The target is a DnaJ domain-containing protein from Oceanospirillaceae.

Target sequence: MEEDTLNLVTDLLATYLADGHRCPEYELIRWLQAPEQGIFREDALSDSMTLFRANFIVMHALYRLRNRWLEDARGYLQISALDIGLVPLKTDSGSDLPDQHDALAGYYLDLNNLDTDQASVDALLNDFWQRMVIPEHYDNDLAVLELTPPVDLSTIRQQYRRLASQHHPDKGGDAETFRKVSSAYQRLRYRHG

Starting binder sequence: SLDERYRFLANFLVFIIFNAEDPELRRKARFALFSLIVEYPAVREMMEKNGYTEESVEEELEQ

Here is the predicted structure of the unmutated complex.
């Protein structure tokens, strides 16, 4: 939270990534959590609010480091959940979807989002999870998938994949039907799982 | 914007999947991520660059 801590995290990540080491974000979190670095408390990954804080701090530092290394002509820092590392060239690794990366960069660079979104993130996650457990009539969800009980999960999954492919918006399919099929499958999958 | 919030939420759900100590929280995050990928093209496009699709998340839910 404090500016001195954010500067420390940024400098630690710079040290870890300077040689072009590529790693997932998970590796950085475990390394920062180690006693030698002492950045995160032992319980930093124990609930959604501490997880949000840990994610925000690391991503904020990574985007600051990206900007620093661009300014220093060191290269472009690739940032994604599974692949973080310094690419030696000064340009983006491609030009294919910079707006999506810019949107995440803007979010994580704005420290107001850490303070204002912490409680609202928990509420949003709880709302998503409550929708997953809302009771639905099993037969109604099966009917959406064009199935009649008894059926096993393998058959449910096979039918879902067929209907989802048929109605997929990327193939010009009906988006409302795609959402209905996917939501029914989600509830059935959650119940079976 | 709404798209920005959902892109952030999807990224955060991936973080939960890989880092949360509570297995039930990780499981819930997988279901939520699937829903976002299905419902929001902006999320789906971003997640595909990171190797996640509704199909690949669904395969992880089999566990």
């Amino acid at each position: 939270m404090e500016e001195d801590t954010l500067n420390l995290v940024t400098d630690l990540l710079a040290t870890y990534l300077a040689d072009g080491h590529r790693c997932p974000e998970y590796e950085l979190i475990r390394w920062l959590q180690a006693p030698e670095q002492g950045i995160f408390r032992e319980d930093a990954l124990s609930d959604s609010m501490t997880l949000f804080r840990a994610n925000f701090i690391v991503m904020h530092a990574l985007y600051r480091l990206r900007n620093r290394w661009l300014e220093d002509a060191r290269g472009y820092l690739q940032i994604s959940a599974l692949d973080i590392g310094l690419v030696p060239l000064k340009t983006d690794s491609g030009s294919d979807l910079p707006d999506q990366h810019d949107a995440l960069a803007g979010y994580y660079l704005d420290l107001n989002n850490l303070d204002t979104d912490q409680a609202s993130v928990d509420a949003l996650l709880n709302d998503f999870w409550q929708r997953m457990v809302i009771p639905e009539h099993y037969d109604n969800d099966l009917a959406v998938l064009e199935l009649t009980p008894p059926v096993d999960l393998s058959t449910i999954r096979q039918q879902y994949r067929r209907l989802a492919s048929q109605h997929h918006p990327d193939k010009g399919g009906d988006a409302e039907t795609f959402r209905k099929v996917s939501s029914a499958y989600q509830r059935l999958r959650y119940r079976h799982g | 914007s709404l798209d920005e919030r959902y892109r952030f939420l999807a990224n955060f759900l991936v973080f939960i999947i890989f880092n949360a100590e509570d297995p039930e929280l990780r499981r819930k995050a997988r279901f939520a991520l699937f829903s976002l990928i299905v419902e929001y093209p902006a999320v789906r496009e971003m997640m595909e660059k990171n190797g996640y699709t509704e199909e690949s998340v669904e395969e992880e839910l089999e566990q």

All structures and binding outcomes here were predicted from computer models of the complex, and none was measured.

The first variant was A29->L + F31->D + E58->V + E62->Q. In the starting binder, A29 grazed target W129, F31 lay against target M132, R189 and Y190, and both glutamates formed salt bridges with target R157. The variant was predicted to bind far worse and could not be placed reliably on the target. Putting a carboxylate among greasy side chains may have been costly, as may losing the salt bridges. The starting binder remained the working design.

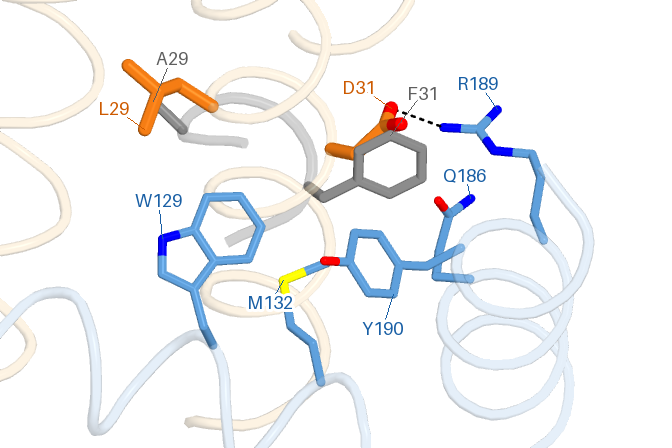
F31->D and A29->L are shown with old side chains in gray, new ones in orange, and target residues including W129, M132 and Y190 in blue. Throughout, dashed lines are the polar contacts of just the one model drawn; a bond that most other predictions lack is treated as absent in the text.

L9->Q + F15->G changed the binder's first helix. L9 touched target L124, L125 and F128, while F15 sat among target E25, I29, L45, L51, A54 and N55. The pair was predicted to weaken binding greatly. Q9 retained only target L124, hydrogen bonding to its backbone, and G15 scarcely reached the target. Glycine probably left the pocket empty and may also have loosened the helix.

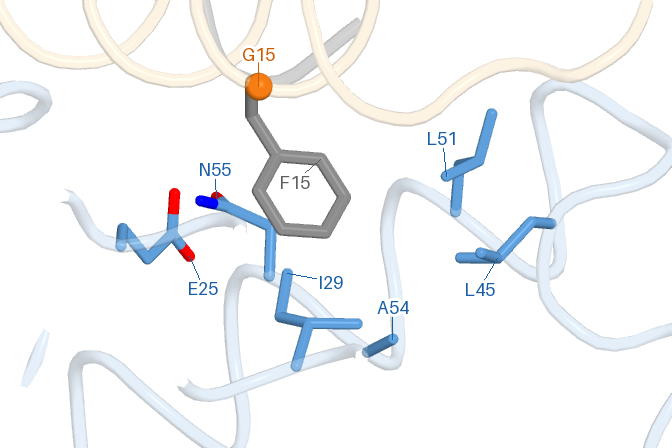
F15->G is shown among target E25, I29, L45, L51, A54 and N55.

F15->N + F18->I altered the same pocket residue along with F18, which rested on target Y26 and L82. Predicted binding was much worse. N15 hydrogen bonded to the target's L51 backbone and touched N55 but missed the rest of the pocket, while I18 kept only target Y26. Both replacements of F15 suggested that the pocket needed a large nonpolar group, although neither was tested alone.

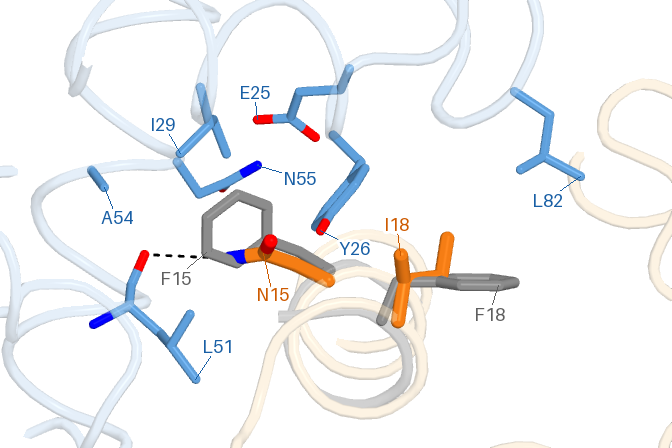
F15->N and F18->I appear with target Y26, L51, N55 and L82.

Next came E21->K + L25->Y + F31->A + E62->K. Besides F31, these involved E21, paired backbone to backbone with target L45; L25, against target D47 and W129; and E62, bridged to target R157. The set was predicted to be tolerated, without a gain, and was not kept. K21 preserved the backbone bond, Y25 met target S48, L51 and W129, A31 still touched target Y190, and K62 had no lasting partner. Apparently the F31 ring and the E62 salt bridge could be spared in this combination.

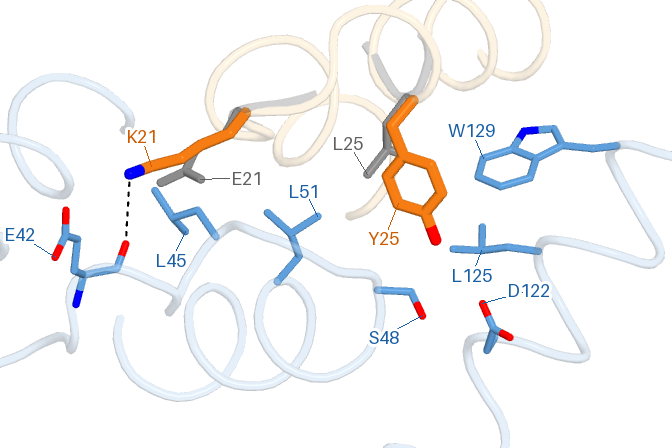
L25->Y and E21->K are drawn near target E42, L45, S48, L51 and W129.

In F8->R + N11->A + F31->V + L61->I, the old F8 had touched target F52, Y107, Y108 and V121, and F31 its patch around target M132. N11 had hydrogen bonded to target Y108, and the L61 backbone to target R189. Binding was predicted to be about unchanged, so the working design stood. R8 lay along target L104 and Y107, and V31 met target M132, Q186 and Y190, while A11 and I61 made little or no contact. Valine probably preserved enough nonpolar surface at position 31.

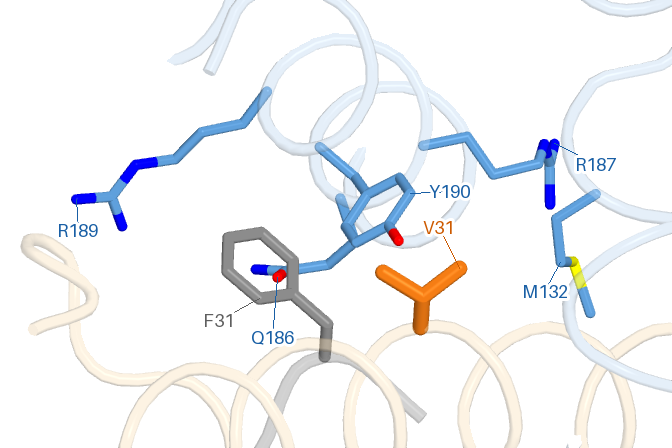
F31->V is shown beside target M132, Q186, R189 and Y190.

F12->W + E59->Q enlarged a ring enclosed by target L51, F52, N55, V121 and L125, and neutralized a glutamate with no regular partner. It was predicted to be severely damaging. W12 kept most of those neighbors, exchanging target L51 for S48, but binder L25 lost target D47 and W129. The larger ring may have pushed the second helix out of position.

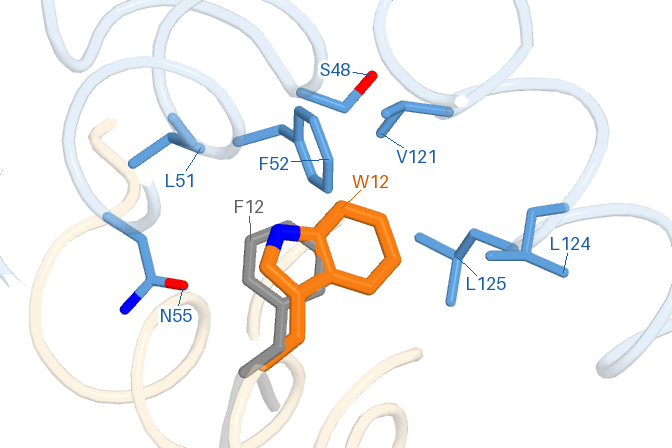
F12->W appears among target S48, L51, F52, N55, V121 and L125.

N19->V + F31->E replaced an asparagine touching target Y26 and the ring beside target M132, R189 and Y190. This variant was predicted to bind much worse. V19 added target L45 and L51, whereas E31 left the old patch and touched only target Q186. Since variants with alanine or valine at 31 had been tolerated, an acid there was a plausible cause, though V19 could have contributed.

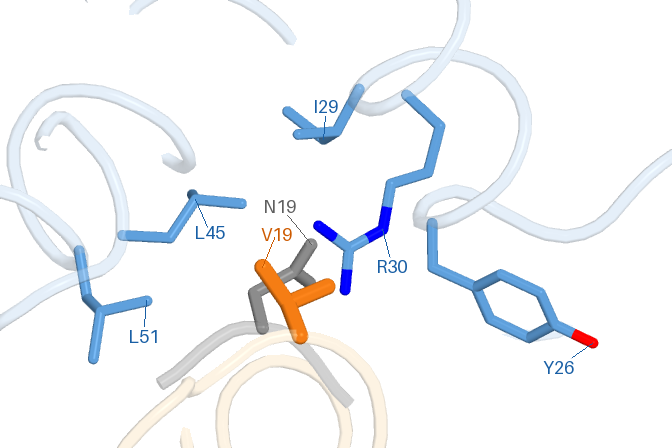
N19->V is drawn with target Y26, I29, R30, L45 and L51.

N19->L + M46->N changed that asparagine again, together with a methionine that brushed target Q100 and L104. The mutations were predicted to weaken binding. L19 reached target Y26, I29, R30 and L45, and N46 made no lasting contact. Binder F18 and A20 lost target L82 and L51, respectively, so leucine may have gained its contacts at its neighbors' expense.

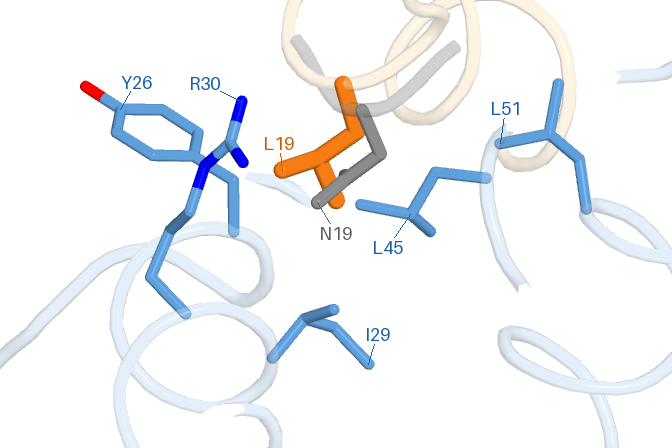
N19->L is shown near target Y26, I29, R30, L45 and L51.

L9->F + F12->N targeted two residues on one face of the first helix: L9 against target L124, L125 and F128, and F12 in the site around target F52 and V121. The prediction was for far worse binding, with no dependable bound arrangement. A small polar amide probably could not replace the F12 ring, and the bulkier F9 may have added crowding.

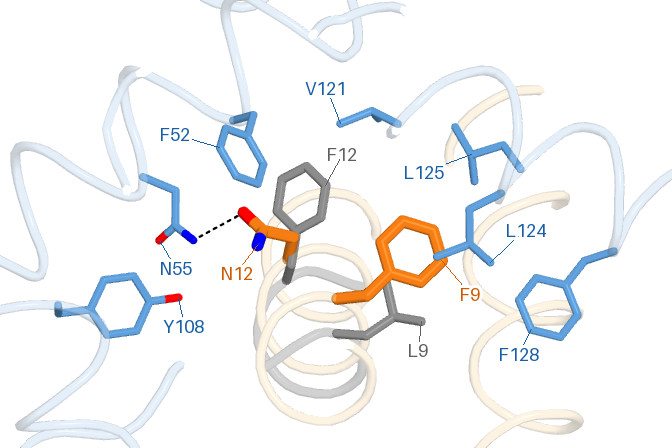
F12->N and L9->F appear with target F52, V121, L124, L125 and F128.

In A32->K + F34->I, the alanine had lightly touched target F128 and W129, and the phenylalanine had leaned on target Q186. The pair was predicted to be neutral and was not adopted. I34 kept target Q186, while K32 lay against both target rings but near the positive R131. Better packing from the lysine's carbon chain may have been offset by repulsion.

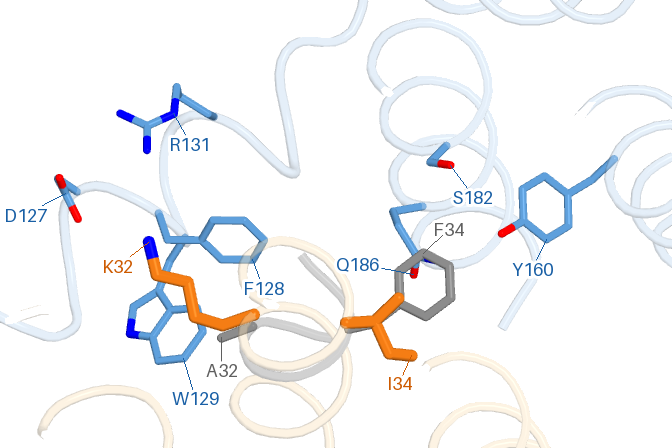
A32->K and F34->I are drawn beside target F128, W129, R131 and Q186.

V14->Y + A29->W + F31->H + Y52->W changed residues lying near target A81, W129, M132 and L82, respectively. It was predicted to be very damaging. The binder shifted on the target: Y14 touched target A81 and L82, W29 met target L125, H31 traded target M132 for W129, and W52 disengaged. The added bulk probably did not fit the original arrangement, but no single mutation could be blamed.

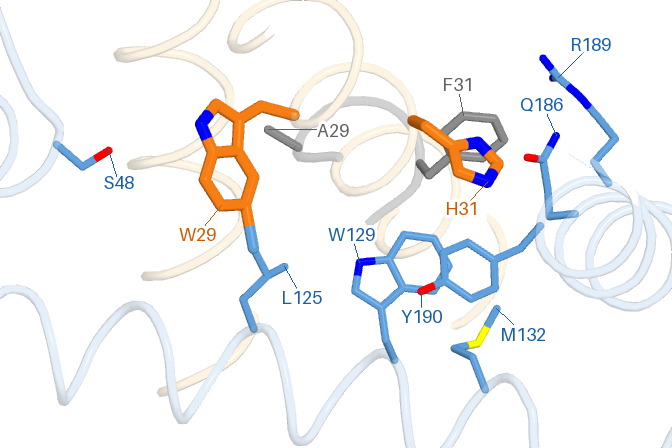
F31->H and A29->W are shown with target L125, W129, M132, R189 and Y190.

E4->P + V38->I replaced a glutamate skimming target A103 and Y107 and a valine resting on target F178 and S182. The variant was predicted to bind worse. P4 had no stable contact, and I38 touched target R179 and S182. Proline lacks a backbone amide hydrogen and may have disturbed the first helix, where F12 lost target L125.

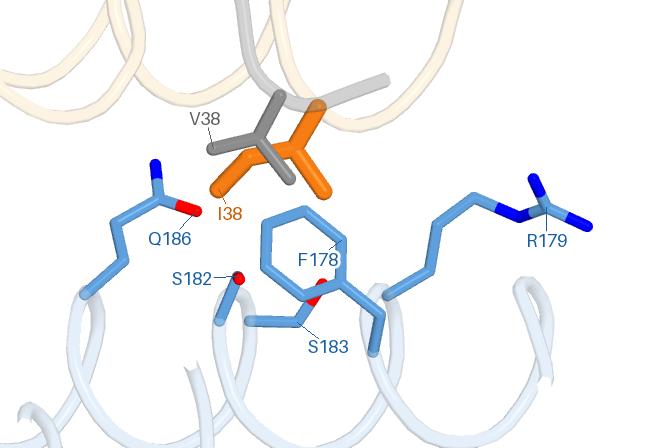
V38->I appears near target F178, R179 and S182.

E4->Q + R5->L + E21->D + K49->E mostly concerned the rim. E4, R5 and K49 only brushed the target, while E21 made its backbone bond to target L45. The changes were predicted to be tolerated, leaving the working design as it was. Q4 and L5 settled against target Y107 and L124, respectively, and E49 stayed peripheral. D21 kept the bond, as lysine had, suggesting that the backbone mattered more there than the charge.

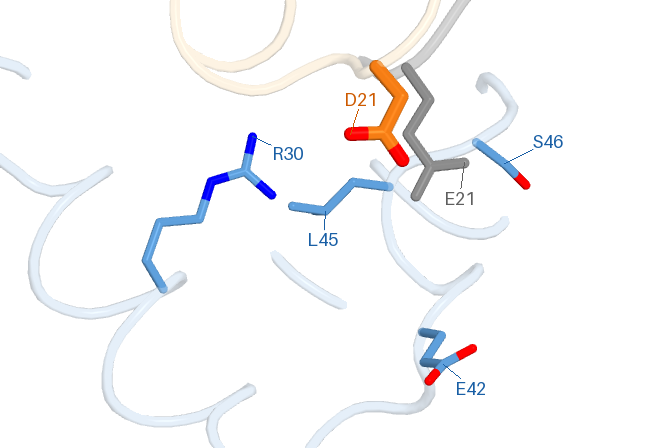
E21->D is drawn with target R30, E42, L45 and S46.

F8->R + S35->I + N50->Q + L61->I followed. F8 sat among target F52, Y107, Y108 and V121, S35 grazed target F128 and Q186, N50 grazed target S80 and L82, and L61 bonded through its backbone to target R189. The variant was predicted to bind better and became the working design. I35 packed against target F128 and S183, and Q50 reached target S80 and hydrogen bonded to the A81 backbone. R8 touched target Y107, and I61 kept its bond while adding target Q186. R8 and I61 had already appeared in a neutral variant, so the gain may have needed the greasier I35, the longer Q50, or the retention of N11 and F31.

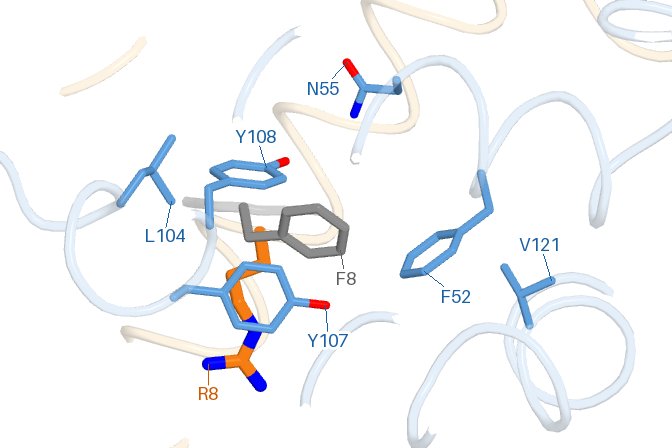
F8->R is shown among target F52, L104, Y107, Y108 and V121.

On this background came N11->H + R27->M. N11 touched target L104 and hydrogen bonded to Y108, while R27 hardly reached target Y190 and G193. The pair was predicted to strengthen binding, and both mutations were carried forward. H11 hydrogen bonded to target E25 and N55 and nestled against M59, A81, L104 and Y108; M27 had no persistent contact. Histidine was the likelier contributor, since its ring offers both polar nitrogens and a flat packing surface, but it was not tested alone.

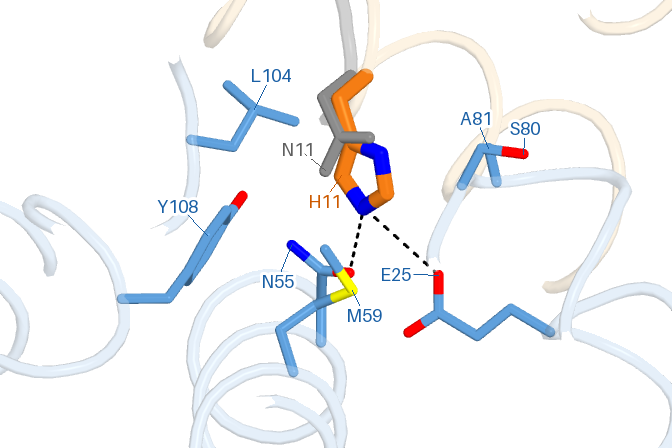
N11->H appears with target E25, N55, M59, A81, L104 and Y108.

R8->F + I61->L restored two starting residues. In the working design, R8 lay along target L104 and Y107, and I61 held the backbone bond to target R189. The reversal was predicted to weaken binding sharply and was discarded. F8 regained target F52 and Y108, and L61 kept the bond and touched target Q186, although binder V14 and F15 lost target L82 and L45, respectively. The contacts did not readily explain so large a drop, but R8, I61 or both appeared to matter in this background.

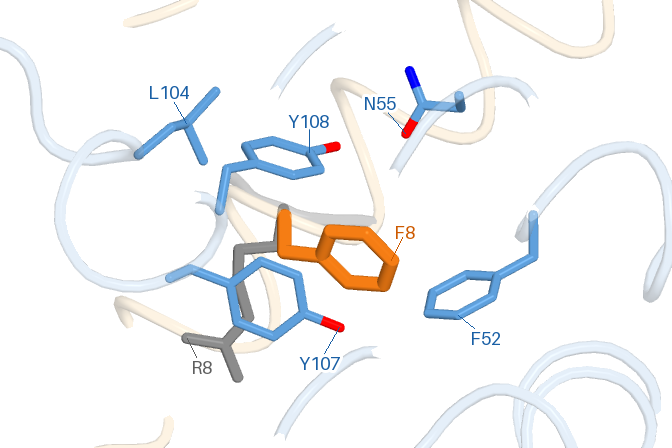
R8->F is drawn beside target F52, N55, L104, Y107 and Y108.

The best design overall carried F8->R + N11->H + R27->M + S35->I + N50->Q + L61->I. It was predicted to bind far better than the start, with a confidently modeled interface.

Final binder sequence: SLDERYRRLAHFLVFIIFNAEDPELRMKARFALFILIVEYPAVREMMEKQGYTEESVEEEIEQ

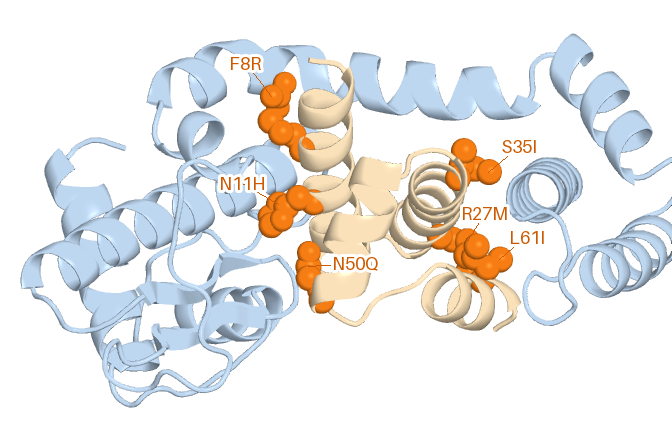
The whole final complex is shown with the target in pale blue, the binder in pale orange, and side chains that differ from the start as orange spheres.

For this target, the predictions favored a first helix anchored by phenylalanines: F12 against target L51, F52 and V121, and F15 in the pocket lined by target I29, L45, L51 and A54. Nonpolar L9 and F18 flanked them, and H11 offered hydrogen bonds to target E25 and N55. On the second helix, the models favored nonpolar side chains at 31, near target Y190, and at 35, against target F128. The preferred combination also included Q50, reaching the target backbone at A81 and L82, and R8 together with I61. Binder position 21 accepted either charge while its backbone paired with target L45.

Because mutations always came in groups, the cautions were inferences. The predictions argued against small or polar residues at binder position 15, tryptophan or asparagine at 12, acids at 31, branched nonpolar residues at 19, extra bulk at 29, and proline in the first helix.